# Shaping a minibinder for a ketosteroid isomerase-related protein

The target is a ketosteroid isomerase-related protein from Actinomycetes.

Target sequence: MSRNTETVETYLDGFRKNDHAQILSCLTDDIEWTVFGAFHLKGKEAYDAAIEGPGFVPPPRLEVVRMVEQGDTVMAELVGSVRRDTGEEMRMSMAEVFVMRDGKIAERRAWVIELKENDHR

Starting binder: SKKLSESSREVLREIAKPNSPMVALLIRLLKKGMSAEEILEKLEEVFEGSDDLLEKYAARIAAVVEEYNQ

Folding the sequences together gives this model.
Amino acid sequence: MSRNTETVETYLDGFRKNDHAQILSCLTDDIEWTVFGAFHLKGKEAYDAAIEGPGFVPPPRLEVVRMVEQGDTVMAELVGSVRRDTGEEMRMSMAEVFVMRDGKIAERRAWVIELKENDHR
Amino acid sequence: SKKLSESSREVLREIAKPNSPMVALLIRLLKKGMSAEEILEKLEEVFEGSDDLLEKYAARIAAVVEEYNQ
């Protein structure tokens, strides 16, 4: 496992444990996070606030379907779920591009698709 | 901890629809005791491309902050 993919796996493991310190340790100070169709934010303070979105009960379940690396780019296909505070489970399919710098995540670009009833997988 | 009025909570819910992380950060900044001007400047800096949303809600966010800091 390369340095970059180790960082991404450690970062994902942090979400599974709801470990903010572990998650943030994997990021550069100038981290940028884009969820296409939703938001773009900068910096660890905003990132930390956004880890536990209002209305959800952590931790999420996250499974890496596949991960590939070329140069400083790591791409991951993920499936997962998170429980809403009203009790429902929100299931997701995700594609994420991580732009790495010095073994840390400098940019996270995400496409997050909520899976509805009868969606595959 | 302080409770916000229903009208202030409604403002937060409206903002959370298009940008829930902005509400998450806003709440954190409220708890730090920041002024309305400081909070709006920080949100604009952090959330690139949010100018329209922040312009729409600036006065209402300021009212939420003033209520919280009373």

All structures and outcomes here are computed rather than measured, with each effect judged by comparing predicted interfaces.

## Helices 2 and 3 of the binder

Does the binder stick better with L to A at position 29, K to L at position 42 and E to D at position 45?

Prediction: No, binding is worse than for the starting design.

Binder K42 forms a salt bridge with target E45, which uncharged leucine cannot keep. Binder position 29 also loses a light touch on that glutamate, while binder position 45 still grazes target K42. The lost charge pair is a plausible cause, though it is not tested alone.

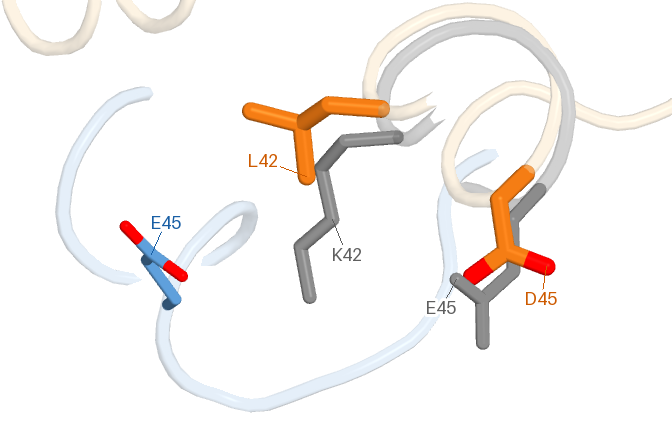
E to D at position 45 and K to L at position 42 beside target E45, with old side chains gray, new ones orange and target residues blue. Only one of the repeated predictions is pictured each time, with dashes for its possible hydrogen bonds; a bond that most other predictions lack is treated as absent in the text.

What is your verdict on R to H at position 28, F to Y at position 47 and E to K at position 48: tighter, looser or the same?

Prediction: Far looser, so the starting design stays.

Originally, binder R28 packs against target D48 and A49, forms a salt bridge with that aspartate and hydrogen-bonds to the backbone of target E45. Binder F47 rests on target L41, and binder E48 hydrogen-bonds to target H40. The variant cannot be placed reliably, and any of the three substitutions could be responsible.

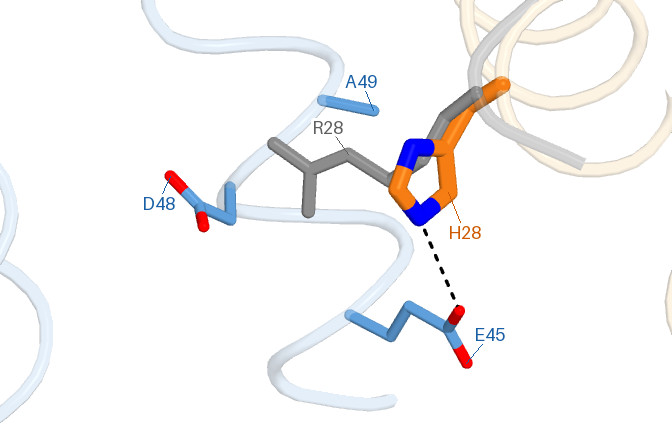
R to H at position 28, with target E45, D48 and A49.

Is V to A at position 46 enhancing, neutral or detrimental to affinity?

Prediction: Strongly enhancing. This becomes the best design so far.

Binder V46 packs against target L41 and makes a backbone-to-backbone hydrogen bond with target K42. Alanine gives up the packing but keeps the bond. Where two backbones come this close, a branched valine may crowd the fit, and alanine also suits a helix better.

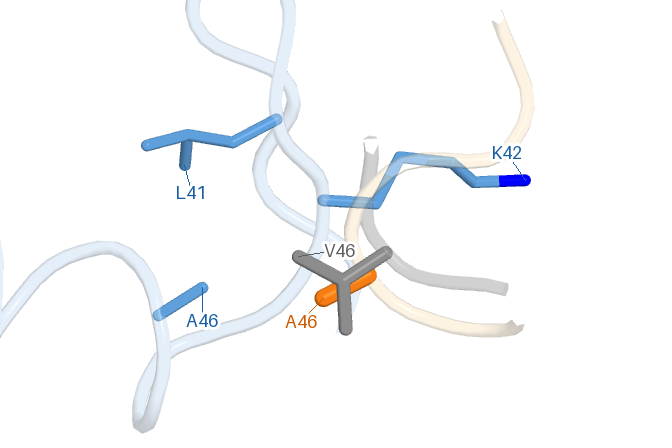
V to A at position 46, with target L41, K42 and A46.

Does a variant with P to K at position 18 and L to Y at position 25 bind more tightly than the best design so far?

Prediction: Yes, it binds more tightly, and both substitutions are kept.

Binder Y25 covers target E45, A46 and A49 as leucine did, and adds a hydrogen bond to target E45, although binder K32 loses its salt bridge there. Binder position 18 only brushes target A38 either way. Tyrosine, offering both a ring and a hydroxyl, is the likelier contributor, but the two effects are not separated.

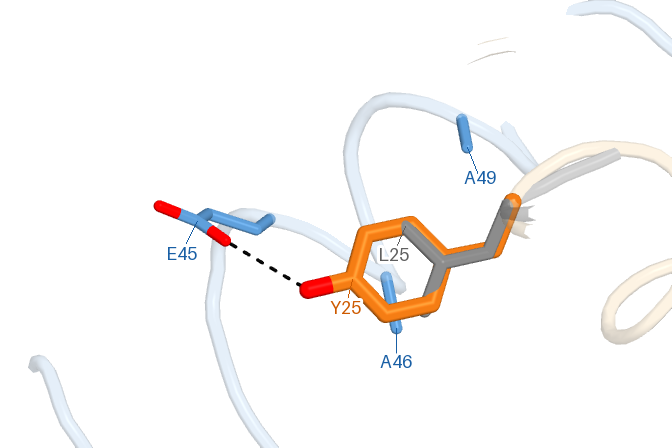
L to Y at position 25, with target E45, A46 and A49.

## The loop after helix 3 and the nearby helix faces

Are K to N at position 3, V to N at position 23 and G to D at position 49 together affinity-enhancing, affinity-reducing or affinity-neutral?

Prediction: Affinity-neutral, and none is kept.

Binder positions 3 and 23 have no lasting contact with the target before or after. Binder D49 gains a salt bridge to target K42 where glycine had no stable partner, yet the variant shows no net benefit.

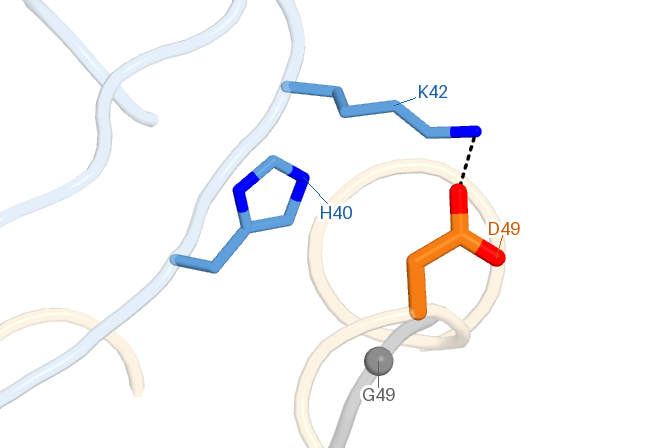
G to D at position 49, with target H40 and K42.

Does G to D at position 49, on its own, make the binder stick better?

Prediction: No, binding stays roughly where it was, so glycine remains.

Binder D49 again pairs with target K42 and now leans on target H40, but it also lies near the negative target E32. Repulsion and the cost of shedding water may cancel the gain.

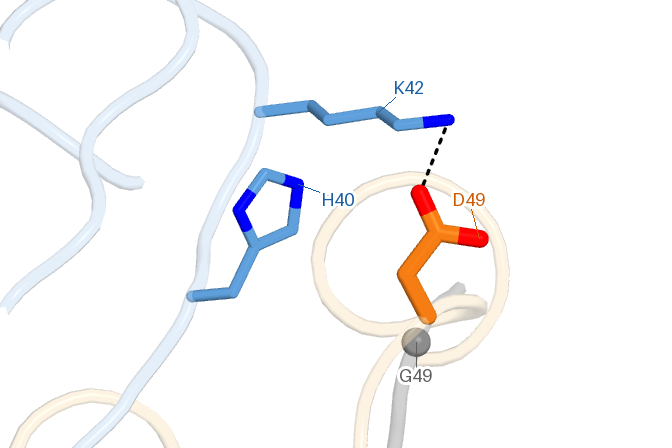
G to D at position 49 alone, with target H40 and K42.

Is binding tighter, looser or the same with R to W at position 28, G to D at position 49 and S to D at position 50?

Prediction: Tighter. All three join the best design so far.

Binder position 28 trades its salt bridge and packing with target D48 for packing against target E45, while staying on target A49. Binder D49 hydrogen-bonds to target H40, which position 50 still only skims. Elsewhere, binder E48 settles against target K42, and binder P21 leaves target A50. Since the aspartate at 49 was neutral alone, tryptophan's broad ring may be what helps, though position 50 or the combination could matter too.

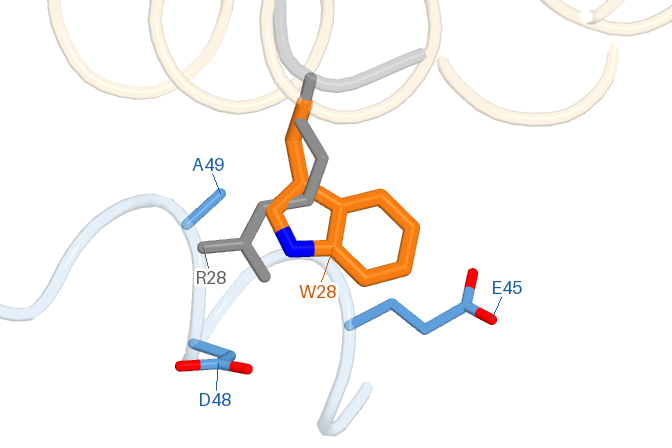
R to W at position 28, with target E45, D48 and A49.

How would you classify Y to L at position 25 with F to L at position 47: enhancing, neutral or detrimental?

Prediction: Severely detrimental, and the variant is dropped.

Leucine cannot supply the hydrogen bond from binder Y25 to target E45, nor the ring that binder F47 lays on target L41. No trustworthy pose emerges. Earlier designs docked with leucine at 25, which casts more suspicion on position 47.

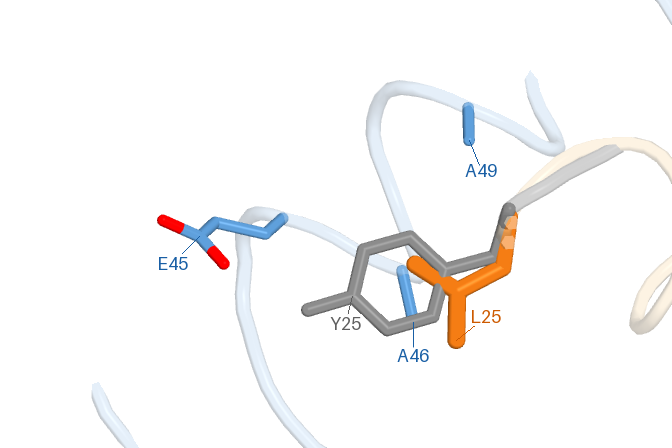
Y to L at position 25, overlaid on the earlier design's pose, with target E45, A46 and A49.

With F to E at position 47, does the binder hold the target more tightly than the best design so far?

Prediction: No, binding is much weaker. Phenylalanine stays.

This single substitution is enough to leave the binding arrangement uncertain. Binder F47 meets the hydrophobic target L41, and a charged carboxylate is probably a poor partner for that side chain.

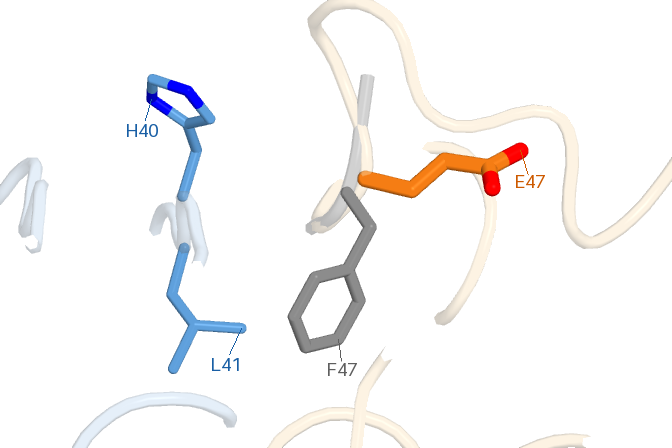
F to E at position 47, with target H40 and L41.

Which category fits A to S at position 24, A to L at position 46 and D to N at position 49: affinity-enhancing, affinity-reducing or affinity-neutral?

Prediction: Sharply affinity-reducing, so all three are discarded.

Beforehand, binder A24 nestles against target A49 and P54, binder A46 bonds to the backbone of target K42, and binder D49 bonds to target H40. The variant has no dependable pose. Crowding by leucine would fit alanine's advantage over valine, but the other substitutions may contribute.

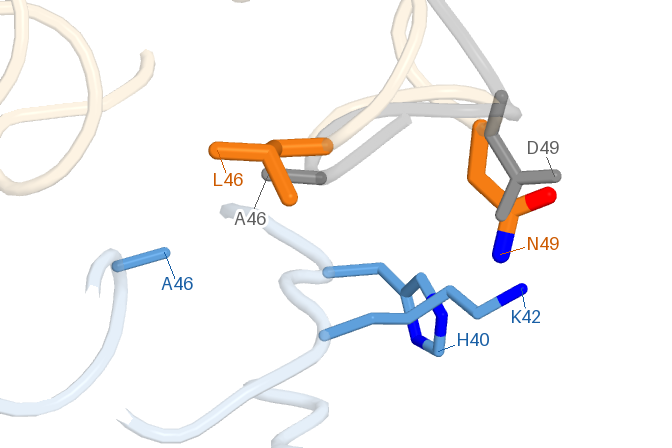
A to L at position 46 and D to N at position 49, with target H40, K42 and A46.

## The binder's helices, in and around the interface

Would A to D at position 59 and Y to W at position 68 help the binder stick?

Prediction: No, binding is about the same, and neither is adopted.

Both positions lie in binder helix 4, where neither the old nor the new residues make sustained contact with the target.

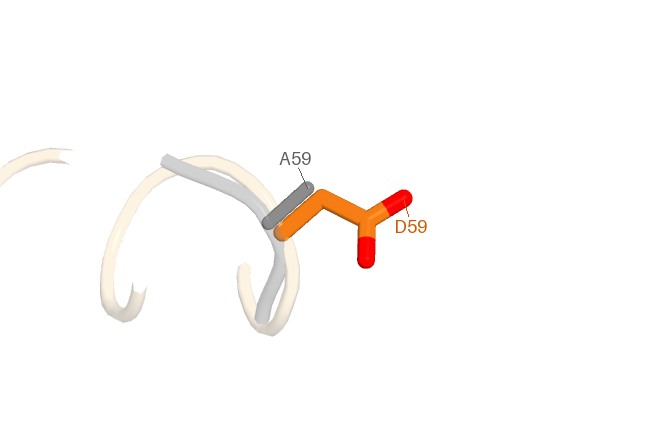
A to D at position 59, with no target residue close enough to draw.

What is your call on W to H at position 28 with A to Y at position 46: tighter, looser or the same?

Prediction: Far looser. The best design so far stands.

Histidine offers less surface than binder W28 spreads over target E45 and A49. Tyrosine adds bulk where binder A46 meets the backbone of target K42. Either could disrupt docking, and without a credible pose their roles remain unresolved.

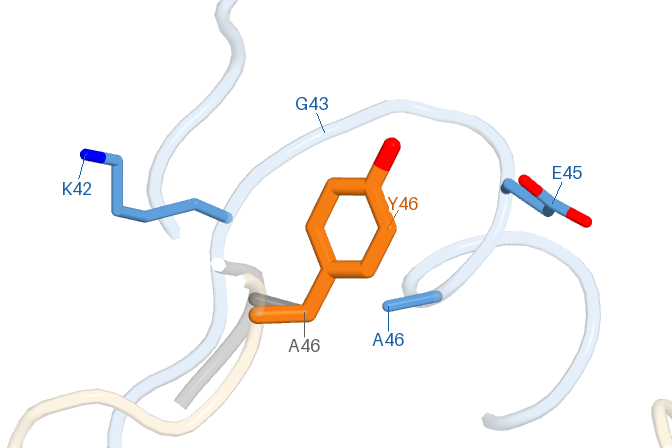
A to Y at position 46, with target K42, G43, E45 and A46.

Are M to L at position 22, L to I at position 54 and Y to W at position 68 jointly enhancing, neutral or detrimental?

Prediction: Neutral, and none is carried forward.

These conservative substitutions sit in binder helices 2 and 4, at positions that do not steadily engage the target in either design.

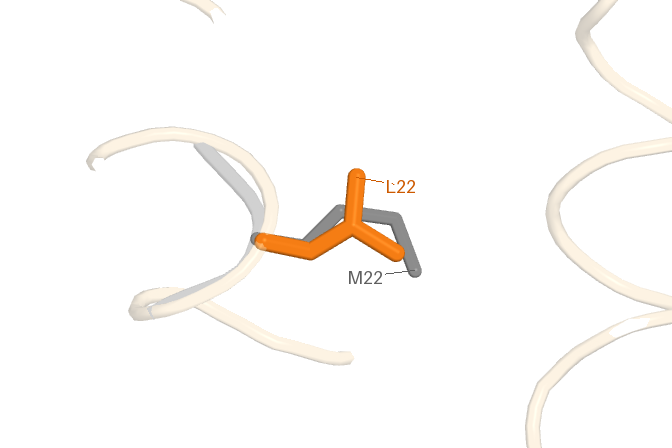
M to L at position 22, with no target residue within drawing range.

Does a variant with K to E at position 17 and S to T at position 35 bind more tightly than the best design so far?

Prediction: No, binding is essentially unchanged, so it is set aside.

Binder position 17, in helix 1, and position 35, in a loop, lack persistent target contacts before and after. That probably explains why even a charge reversal matters little.

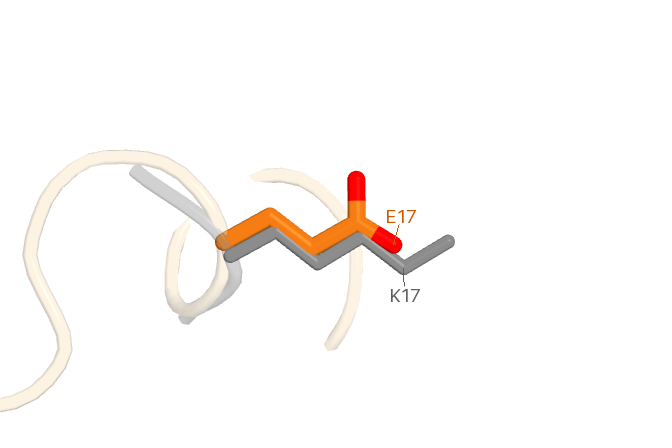
K to E at position 17, with no target residue near enough to show.

Would you categorise S to P at position 20 with E to D at position 66 as affinity-enhancing, affinity-reducing or affinity-neutral?

Prediction: Affinity-reducing, and neither is kept.

Binder P20 presses against target P54, which serine only grazed, while binder position 66 stays clear of the interface. The contacts do not explain the loss, though rigid proline might strain the start of helix 2.

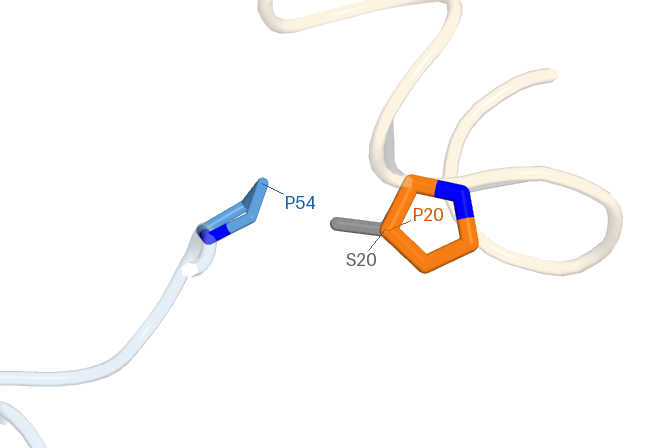
S to P at position 20, with target P54.

In your view, does W to Y at position 28 make the binder stick better?

Prediction: No, binding stays about level, and tryptophan remains.

Binder Y28 lies against target E45 and A49 just as tryptophan does, suggesting that either large aromatic ring can cover this patch.

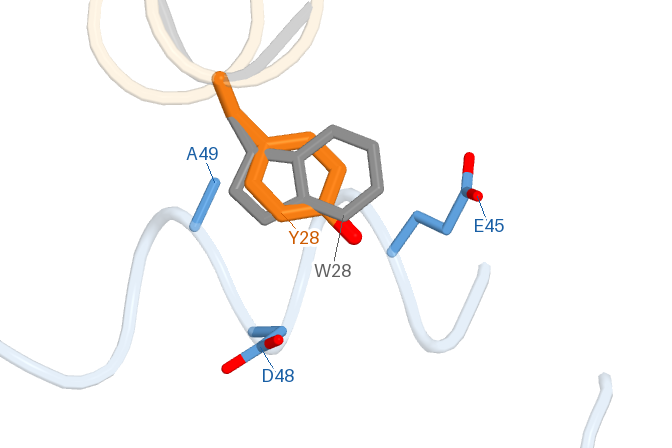
W to Y at position 28, with target E45, D48 and A49.

Do A to K at position 16, W to Y at position 28 and Y to W at position 68 leave binding tighter, looser or the same?

Prediction: The same, so the variant is not adopted.

Binder Y28 again preserves the packing on target E45 and A49, and position 68 stays out of contact. Binder K16 newly brushes target P54, and binder P21 gains contact with target L41, without evident benefit.

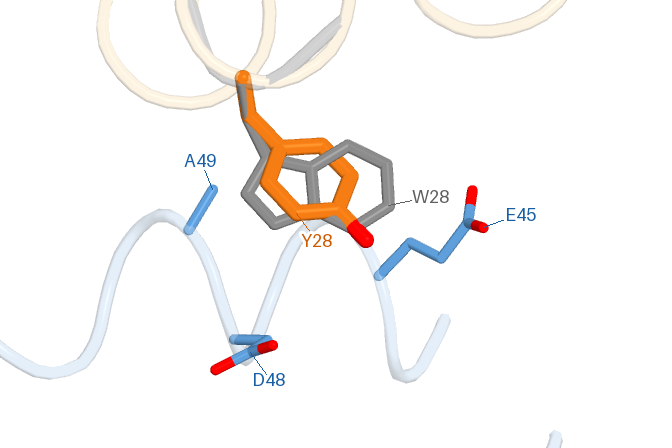
W to Y at position 28 in this variant, with target E45, D48 and A49.

## The whole interface

The best design overall is predicted to bind far better than the start, with a confidently modelled interface. It carries P to K at position 18, L to Y at position 25, R to W at position 28, V to A at position 46, G to D at position 49 and S to D at position 50.

Final binder: SKKLSESSREVLREIAKKNSPMVAYLIWLLKKGMSAEEILEKLEEAFEDDDDLLEKYAARIAAVVEEYNQ

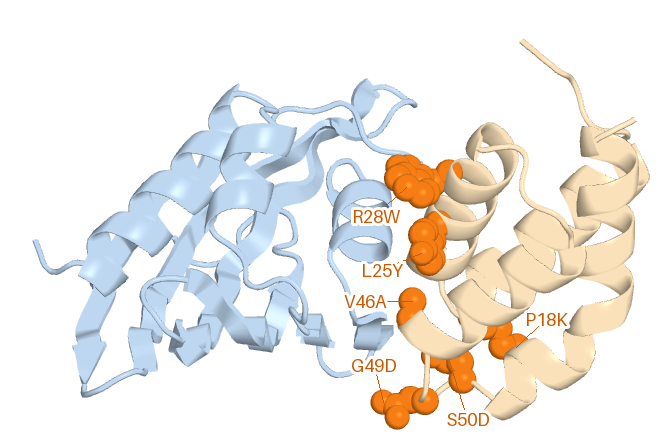
The final complex, with the target pale blue, the binder pale orange and side chains that differ from the start as orange spheres.

Against the target helix bearing E45, A46 and A49, the predictions favor large aromatics on binder helix 2: a hydrogen-bonding tyrosine at 25, and tryptophan or tyrosine at 28. Binder P21 extends this surface to target F39, and the small binder A24 to target A49 and P54. The predictions also lean toward keeping binder K42 as a positive partner for target E45.

Along the target strand, they favor a small alanine at binder position 46, hydrogen-bonded through its backbone to target K42, and phenylalanine at 47 against target L41. These two choices have the clearest support from single substitutions. Binder E48 and D49 add polar contacts with target K42 and H40 respectively, although the aspartate alone brings no predicted gain.

The predictions argue against bulk at binder position 46 and against replacing F47, particularly with glutamate. Histidine at 28 and proline at 20 also deserve caution, though each appears only alongside other substitutions.